# Mutating a nanobody against the bacterial RNase P protein

The surface this nanobody covers is mostly helical: greasy side chains sit among lysines on one side and acids on the other, with an arginine close by. It belongs to the protein component of ribonuclease P from Bacteroidota, which helps an RNA enzyme trim tRNA precursors. Every structure here is a computed model, and every verdict on binding is a prediction scored from that modelled interface, not a measurement.

Target, the ribonuclease P protein component: MVKKLTLGKEERLKSRKLIDQLFKEGRSFTVFPFRVYYLFPPAQAPRSNHALLQFGVGVSTRNFKHAVDRNRVKRLIREAYRLQKTPFQELVQSRRSPVAVFVIYTGKELPTYAVVSEKIAVILKRLIKTADEIPPSVA

Binder, the starting nanobody: QVQLQESGGGLVQPGGSLRLSCAASGDISNFLLMGWYRQSPGKQRELVATILDDGYTLHVYSVKGRFTISRENAKNAWYLQMNSLKPEDTGVYYCHAQSKGARESWGQGTQVTVSS

Predicted structure:
């Protein structure tokens, strides 16, 4: 049985408190034209309300003044993530180690889906390696 | 679109070994990652092991030290060596690949049964 590639509400990073913590305490790297922030917070998130892997998307308002363009870029990023997240999501679930990821598009032009898809794949590969290097939270 | 076919499943006693093979219908040199998943009865499919395009291997902790993923690019294939098999390893094993263009490919699955 093939698992459907969905991006549910609980997988979306929405908590202002967690987003603020991610930018304050999280780590980051660049995969041009993306800036990626991530944080492995303590396992204290409410079990009924949140997935272990939460993913958020931002687009620079400096480079994109119109909301329609920003939303178009966000949709491309979410689609690429939705289609490629499964290996990373399964690793996070098997380790039972929550993680928050926020990906910001910093380019000045509307990207193609091909470019977004390729760069999201590179981002996820790096996150997989990073998560694998951290011991699981259970001793 | 690349097609994947698993082989090497079967019935084995606890403590036994099996070697799963995944054959791809095309060149795997452009794959970002290749891996193995399994689905036990009544459970969701779960990751078992992954090998990335640069050779980095990852195994979930429940199989670490017992299972080893490997690949042979020249044969368009990758493998899962399963040693010290336990009844909880029983399930359908699927090979999986993701190309750099973000297309996923899945095999049809091969049954592994660990039973005395």
């Amino acid at each position: 049985m093939v698992k459907k590639l969905t991006l549910g509400k609980e997988e979306r990073l929405k908590s202002r408190k967690l987003i603020d913590q991610l930018f304050k305490e999280g780590r980051s790297f660049t995969v041009f034209p993306f800036r990626v922030y991530y944080l492995f917070p303590p396992a204290q998130a409410p079990r009924s309300n949140h997935a272990l892997l939460q993913f958020g998307v931002g687009v620079s308002t400096r480079n994109f003044k119109h909301a329609v363009d920003r939303n178009r870029v966000k949709r491309l990023i979410r689609e690429a993530y939705r289609l490629q997240k499964t290996p990373f999501q399964e690793l996070v679930q098997s380790r039972r180690s929550p993680v928050a990821v926020f990906v910001i598009y910093t380019g000045k032009e509307l990207p193609t889906y091909a470019v977004v898809s390729e760069k999201i794949a590179v981002i996820l590969k790096r996150l997989i390696k990073t998560a694998d290097e951290i011991p699981p939270s259970v001793a | 679109q690349v097609q994947l076919q698993e082989s090497g499943g079967g019935l084995v006693q606890p403590g036994g070994s099996l070697r799963l093979s995944c054959a791809a219908s095309g060149d795997i040199s452009n794959f970002l990652l290749m891996g193995w998943y399994r689905q036990s009865p009544g459970k969701q499919r779960e990751l078992v092991a992954t090998i990335l395009d640069d050779g980095y291997t990852l195994h979930v902790y429940s199989v670490k030290g017992r299972f080893t993923i490997s690949r042979e690019n020249a044969k368009n294939a990758w493998y899962l060596q399963m040693n010290s098999l336990k009844p909880e390893d029983t399930g359908v094993y699927y090979c999986h690949a993701q190309s750099k263009g973000a297309r996923e490919s899945w095999g049809q699955g091969t049954q592994v049964t660990v039973s005395s």

In the starting model, the binder's L32 and L33 (CDR1) rest on the target's A121, K125 and P87. From CDR2, D53 and D54 form salt bridges with the target's K125 and K129, Y56 hydrogen-bonds to D132, and L58 lies against L91 and D132. Q98, in CDR3, touches the target's Q84. Each round mutates the current lead, and a mutation is kept only if the prediction improves.

1. Q: Does E104Q, in the binder's CDR3, help or hurt predicted binding? A: Helps; it is predicted to bind better and becomes the current lead. E104 only grazes the target's L5 and L83. Q104 makes a hydrogen bond to the backbone of L83. A likely reason is that neutral glutamine can make this polar contact without burying a full charge.

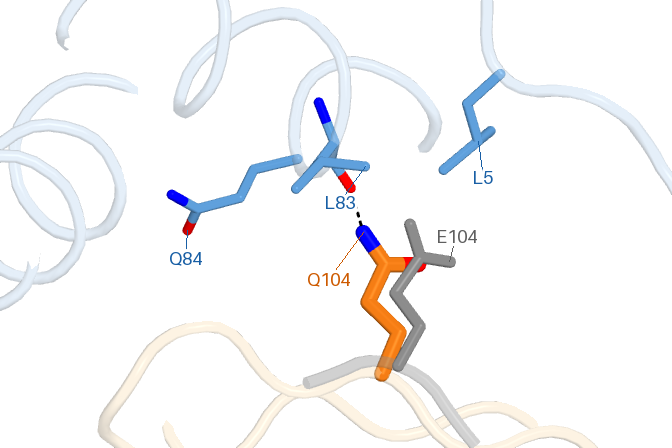
E104Q in the binder's CDR3, with the old side chain in gray, the new one in orange and the target's L5, L83 and Q84 in blue. These views use one predicted model apiece and draw its polar contacts as dashes; the discussion ignores those that don't recur across predictions.

2. Q: Does Y56K, in CDR2, impair the predicted binding of this binder to the target? A: Yes, binding is predicted to be heavily impaired, so Y56 stays. The tyrosine lies against the target's K129 and D132 and hydrogen-bonds to D132. With K56, the model finds no arrangement it can trust. Lysine could in principle pair with D132, so the contacts don't explain the size of the drop.

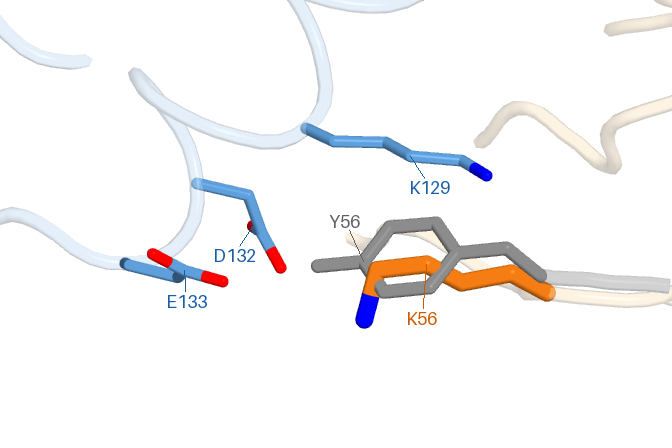
Y56K in the binder's CDR2, beside the target's K129, D132 and E133.

3. Q: Will D54N in CDR2 and Q98L in CDR3, made together, let the binder engage the target more strongly? A: No, far less strongly by prediction, and the lead is unchanged. D54 holds a salt bridge with the target's K129, while Q98 hydrogen-bonds to Q84. Neither new residue has a reliably placed contact. Asparagine has no charge to offer K129 and leucine cannot hydrogen-bond through its side chain, so either loss may matter; the round cannot separate them.

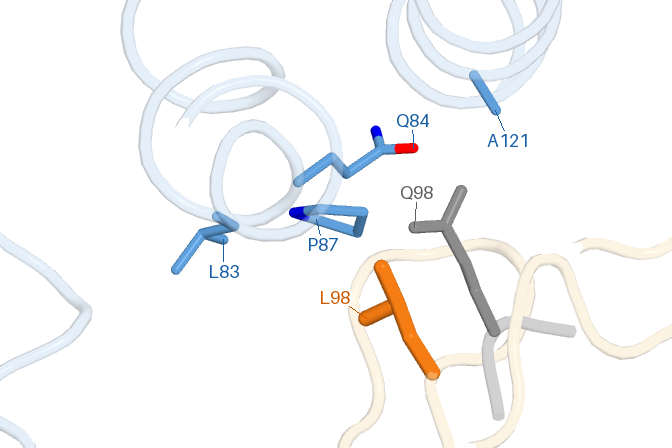
Q98L in the binder's CDR3, near the target's L83, Q84, P87 and A121.

4. Q: Does Y56D, in CDR2, help or hurt? A: Hurts, and the predicted loss is large; Y56 stays. The tyrosine's contacts with the target's K129 and D132 give way to a model with no dependable pose. Aspartate is smaller and negatively charged, so repulsion from the acidic D132 is a plausible cause.

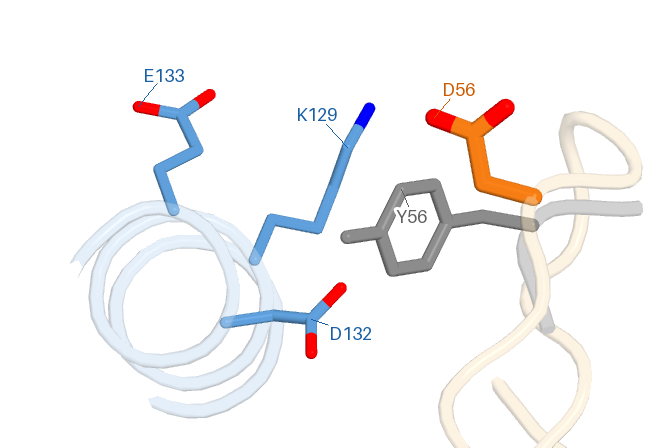
Y56D in the binder's CDR2, beside the target's K129, D132 and E133.

5. Q: Do L58I in CDR2 and G101K in CDR3, made together, impair the predicted binding? A: No, the pair is predicted to improve it, and both mutations join the lead. L58 rests on the target's L91; I58 rests on I128 and D132 instead. G101 only brushes S117, whereas K101 forms a salt bridge with E118. Opposite charges probably favor that second change, but the two mutations arrive together, so neither can claim the gain.

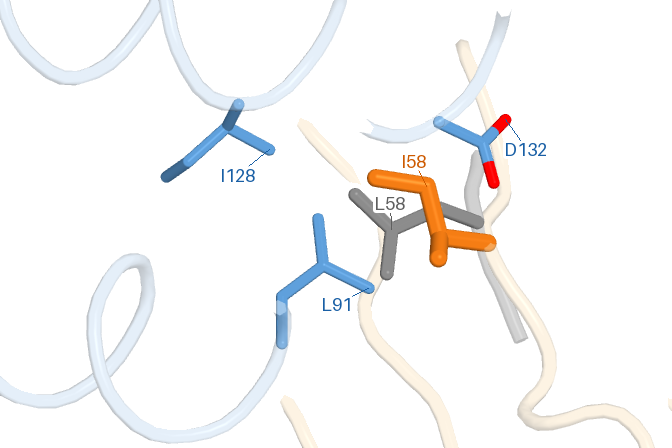
L58I in the binder's CDR2, with the target's L91, I128 and D132.

6. Q: Will D53E, in CDR2, let the binder engage the target more strongly? A: No, less strongly by prediction, so D53 stays. Both acids form a salt bridge with the target's K125, and E53 also lies against it. Charge is therefore not what separates them. Glutamate's extra length may fit less well, though the contacts themselves don't show why.

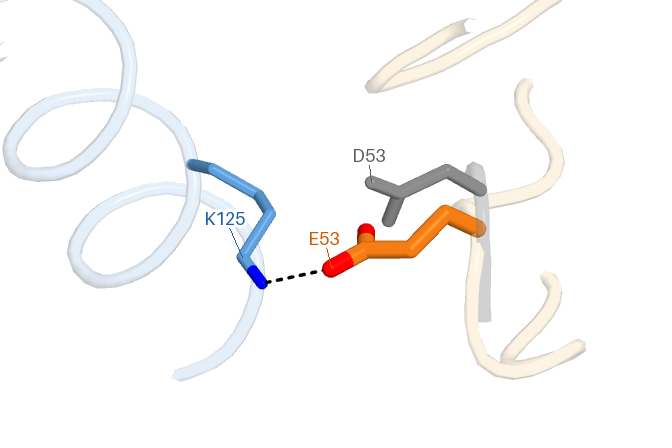
D53E in the binder's CDR2, facing the target's K125.

7. Q: Does I58R, in CDR2, help or hurt? A: Hurts, by a wide predicted margin, and I58 stays. The isoleucine nestles against the target's I128 and D132. With R58 the model loses any trustworthy pose. A long, charged side chain is probably costly to bury beside greasy I128, even with the acidic D132 nearby.

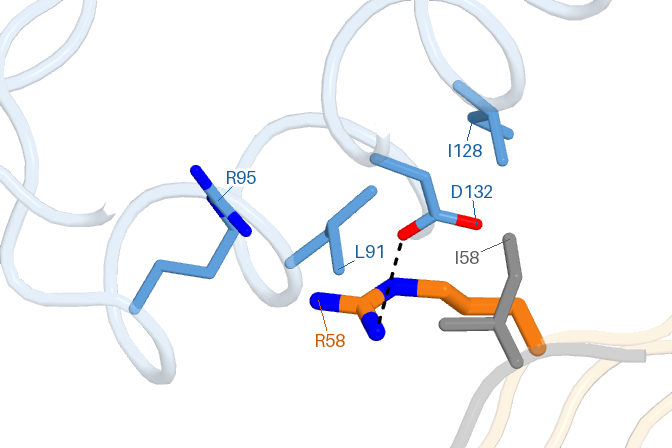
I58R in the binder's CDR2, among the target's L91, R95, I128 and D132.

8. Q: Does I58F, at the same CDR2 position, impair predicted binding? A: Yes, binding is predicted to be impaired, and I58 remains in the lead. F58 actually touches more of the target, reaching L91 as well as I128 and D132. The likely trouble is bulk: elsewhere, the binder's K64 now sits close to the target's R95, and like charges repel.

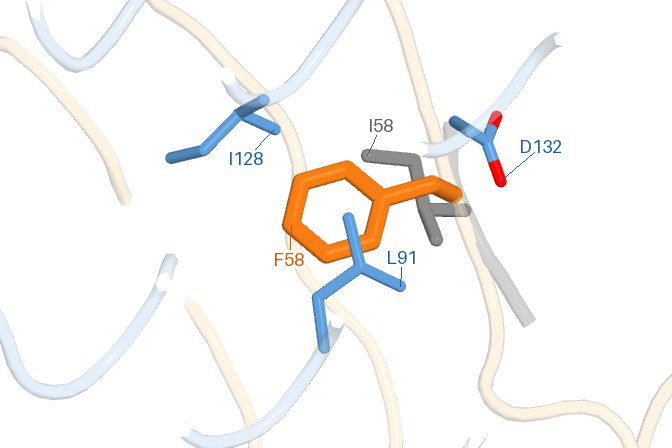
I58F in the binder's CDR2, with the target's L91, I128 and D132.

9. Q: Will A102G, in CDR3, let the binder engage the target more strongly? A: Yes, more strongly by prediction, and G102 joins the lead. A102 rests on the target's Q84, while G102 only skims Q84, S117 and A121. In exchange, the backbones of the binder's H59 and K101 gain hydrogen bonds to R95 and S117. Glycine's small size may give the loop room for this.

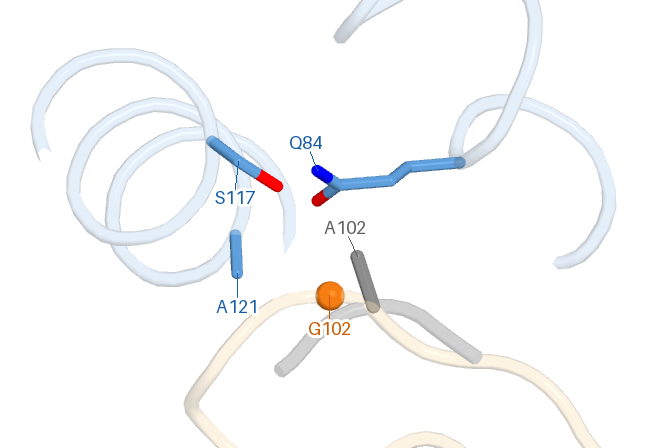
A102G in the binder's CDR3, near the target's Q84, S117 and A121.

10. Q: Do Y56F in CDR2 and Q104N in CDR3, made together, help or hurt? A: They hurt, with a large predicted loss, and neither is kept. F56 still lies on the target's K129 but gives up D132, including the hydrogen bond. N104 loses the bond that Q104 makes to the backbone of L83. Phenylalanine lacks tyrosine's hydroxyl and asparagine is shorter than glutamine, so both losses make sense, but their shares are unknown. A new salt bridge from D54 to K125 does not rescue the design.

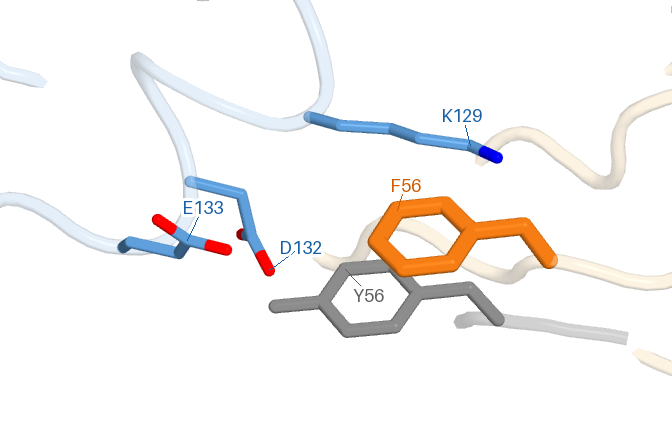
Y56F in the binder's CDR2, beside the target's K129, D132 and E133.

11. Q: Do T57R and I58V, neighbors in CDR2, impair predicted binding when made together? A: No; binding is predicted to be left about intact, but with no gain the lead keeps T57 and I58. R57 merely skims the target's D132, as T57 does, and V58 keeps the isoleucine's contacts with L91 and D132. Valine is a similar greasy, branched residue, which may be why it is tolerated. The binder's H59 and Y61 lose their contacts with R95, and the model doesn't show what offsets that.

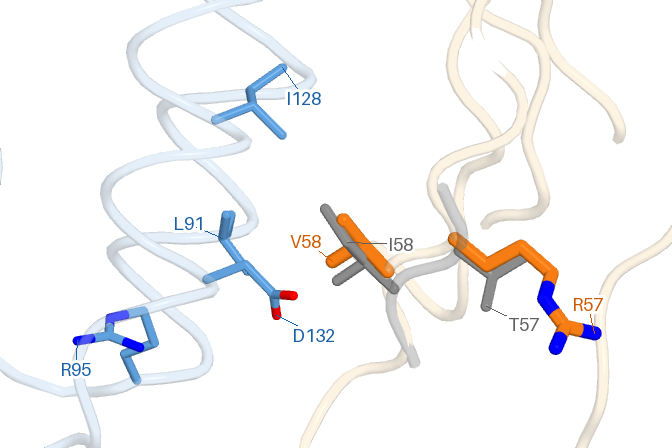
I58V and T57R in the binder's CDR2, with the target's L91, R95, I128 and D132.

12. Q: Will Y56K, tried again now that the lead has changed, let the binder engage the target more strongly? A: No, about as strongly by prediction, so Y56 stays. This time K56 is placed with confidence. It lies on the target's K129 and D132 and forms a salt bridge with D132, which probably stands in for the tyrosine's hydrogen bond. The same mutation failed badly in round 2, so its effect seems to depend on the rest of the binder.

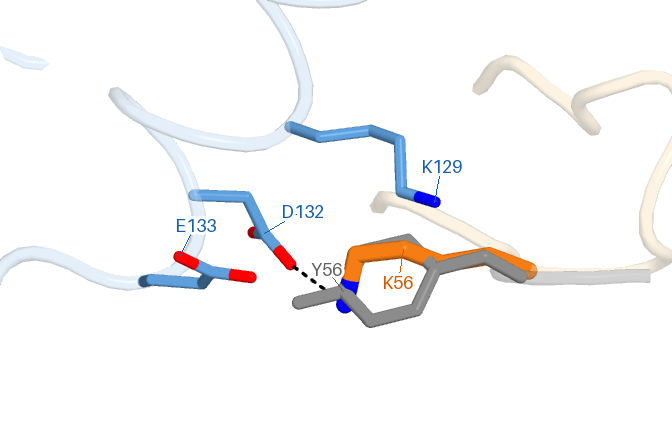
Y56K in the binder's CDR2 on the later lead, beside the target's K129, D132 and E133.

13. Q: Does L32E, in CDR1, help or hurt? A: Hurts, and the predicted loss is large; L32 stays. The leucine covers the target's A121 and K125. E32 keeps K125, even adding a salt bridge, but leaves A121. The new charge pair apparently doesn't repay the loss of a greasy side chain here.

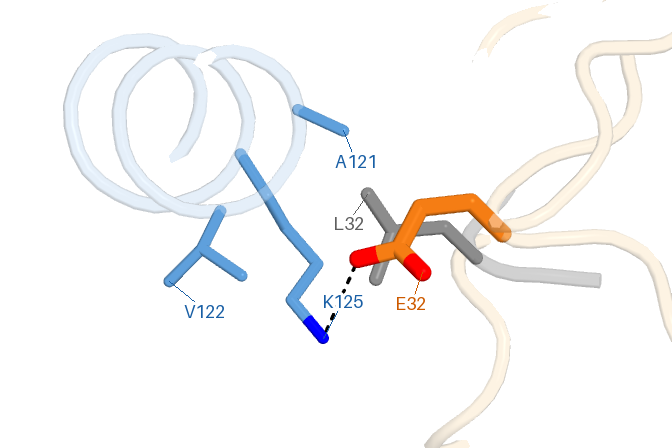
L32E in the binder's CDR1, near the target's A121, V122 and K125.

14. Q: Do I58Y in CDR2 and Q98M in CDR3, made together, impair predicted binding? A: Yes, binding is predicted to be severely impaired, and both are dropped. Y58 touches the target's L91, I128 and D132, and M98 settles on Q84, so both new side chains find contacts. Yet the binder's H59 and Y61 lose theirs with R95. Tyrosine's bulk may be to blame, but the round cannot rule out the methionine.

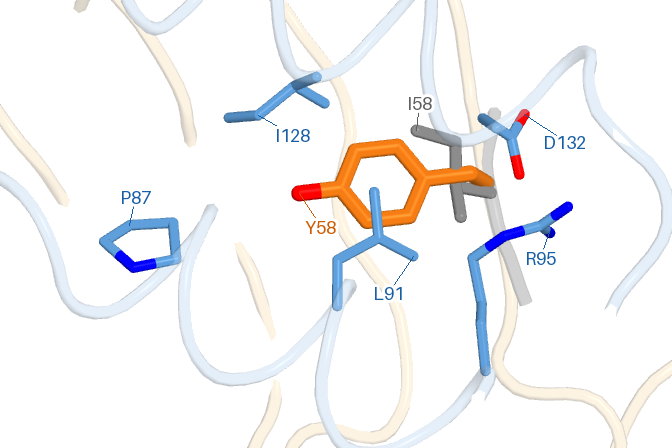
I58Y in the binder's CDR2, with the target's P87, L91, R95, I128 and D132.

15. Q: Will T57W in CDR2 and Q98S in CDR3, made together, let the binder engage the target more strongly? A: No, less strongly by prediction, and the lead is unchanged. T57 skims the target's D132 and Q98 skims Q84, P87 and A121; W57 and S98 hold no lasting contact at all. Tryptophan is large and greasy, a poor thing to leave without a partner, though serine may share the blame.

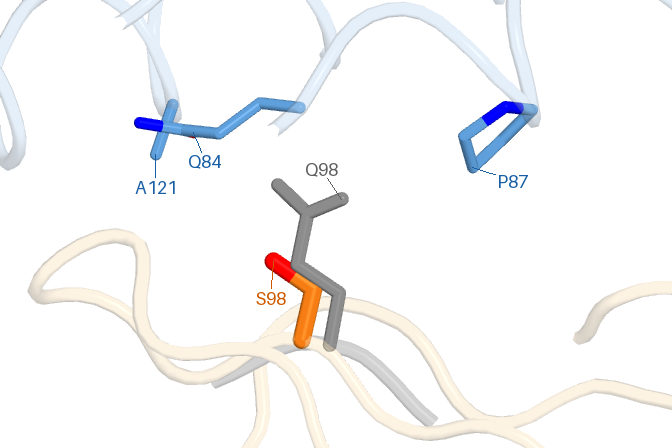
Q98S in the binder's CDR3, near the target's Q84, P87 and A121.

16. Q: Does D53Y, in CDR2, help or hurt? A: Hurts; predicted binding is worse, and D53 stays. Y53 covers the target's A121, V122 and K125 but gives up the salt bridge with K125. The whole binder shifts, D54 turns to K125, and L32, L47 and L52 each lose a contact. Swapping a small acid for a large aromatic ring probably forces that move.

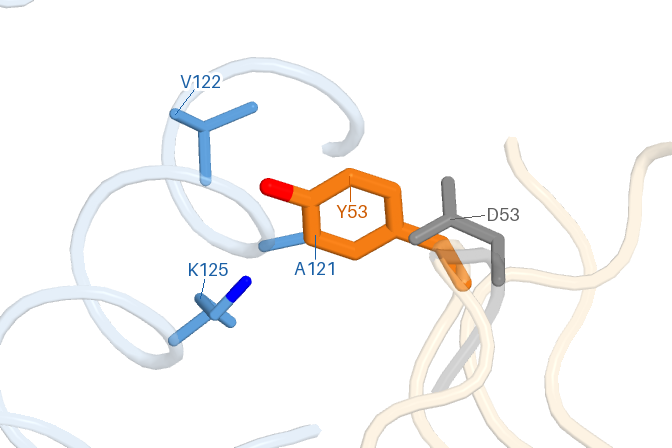
D53Y in the binder's CDR2, with the old binder laid onto the new pose and the target's A121, V122 and K125 shown.

17. Q: Does Q98T, in CDR3, impair predicted binding? A: No, it is predicted to improve binding, and T98 joins the lead. T98 grazes the target's Q84, P87 and A121 just as Q98 does, so the gain isn't in its own contacts. Around it, L32 reaches V122, I58 reaches I128 and Q104 lies on Q84, while Q104's bond to the L83 backbone and H59's to R95 disappear. Threonine's smaller size may let its neighbors settle closer.

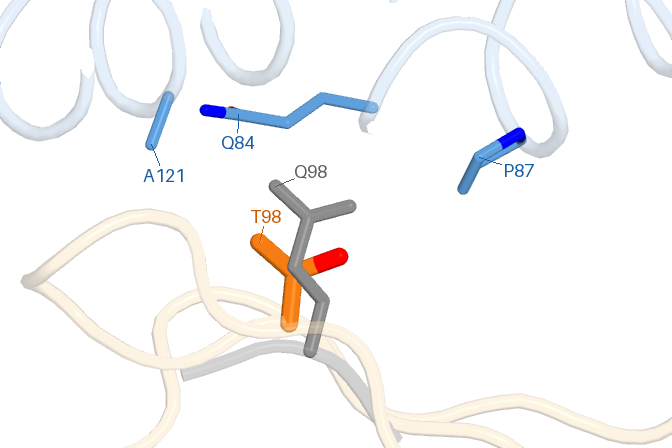
Q98T in the binder's CDR3, near the target's Q84, P87 and A121.

18. Q: Will L32Y in CDR1 and S99D in CDR3, made together, let the binder engage the target more strongly? A: No, far less strongly by prediction, and neither is kept. Y32 still covers the target's A121 and K125 but loses V122, and D99 drops S99's light touch on A121. The binder shifts, Y56 leaves D132 and Y61 leaves R95. Tyrosine is bulkier and more polar than leucine, which may matter, but the aspartate could be equally responsible.

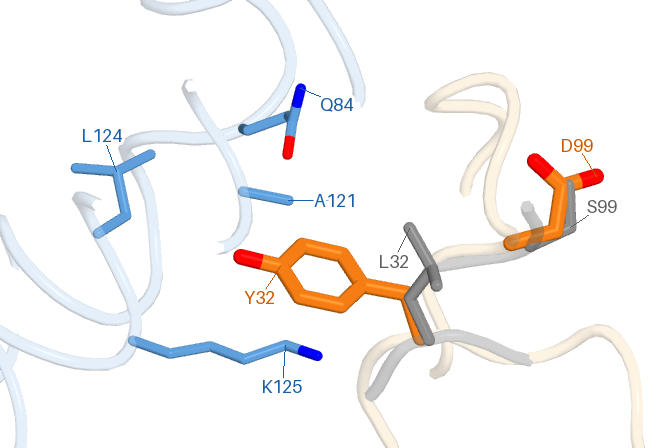
L32Y and S99D, with the old binder laid onto the new pose and the target's Q84, A121, L124 and K125 shown.

The best design overall is therefore the lead from round 17, carrying L58I, Q98T, G101K, A102G and E104Q. It is predicted to bind far better than the starting nanobody.

Final binder: QVQLQESGGGLVQPGGSLRLSCAASGDISNFLLMGWYRQSPGKQRELVATILDDGYTIHVYSVKGRFTISRENAKNAWYLQMNSLKPEDTGVYYCHATSKKGRQSWGQGTQVTVSS

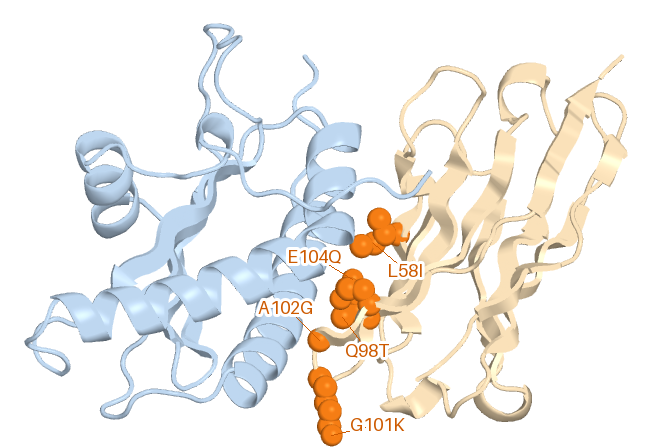
The whole final complex, with the target in pale blue, the binder in pale orange and the side chains that differ from the start as orange spheres.

What does this target want from a binder? The predictions favor a greasy side chain at 32, over the target's A121, V122 and K125. Leucine serves; glutamate fails despite its salt bridge, and tyrosine failed only alongside S99D. Position 58, facing L91, I128 and D132, favors a mid-sized greasy residue. Isoleucine does well and valine seems tolerated, while phenylalanine is too much and arginine far worse.

Charge matters at the edge. Aspartate at 53 suits K125 better than glutamate or tyrosine does. Aspartate at 54 pairs with K129, and its one replacement, asparagine, failed in company with Q98L. Position 56 needs a partner for D132: tyrosine is the safe choice, lysine works only in some versions of the binder, and aspartate is best avoided.

In CDR3, the predictions favor small residues at 98 and 102, namely threonine and glycine, though size alone isn't enough, since serine at 98 came with a loss shared with T57W. Glutamine at 104 beats glutamate. Lysine at 101 arrived with L58I, so its own value is unproven; in the final model its contact is a backbone hydrogen bond to S117. The broadest caution is that extra contacts don't guarantee a better prediction: I58F gained them and still lost ground.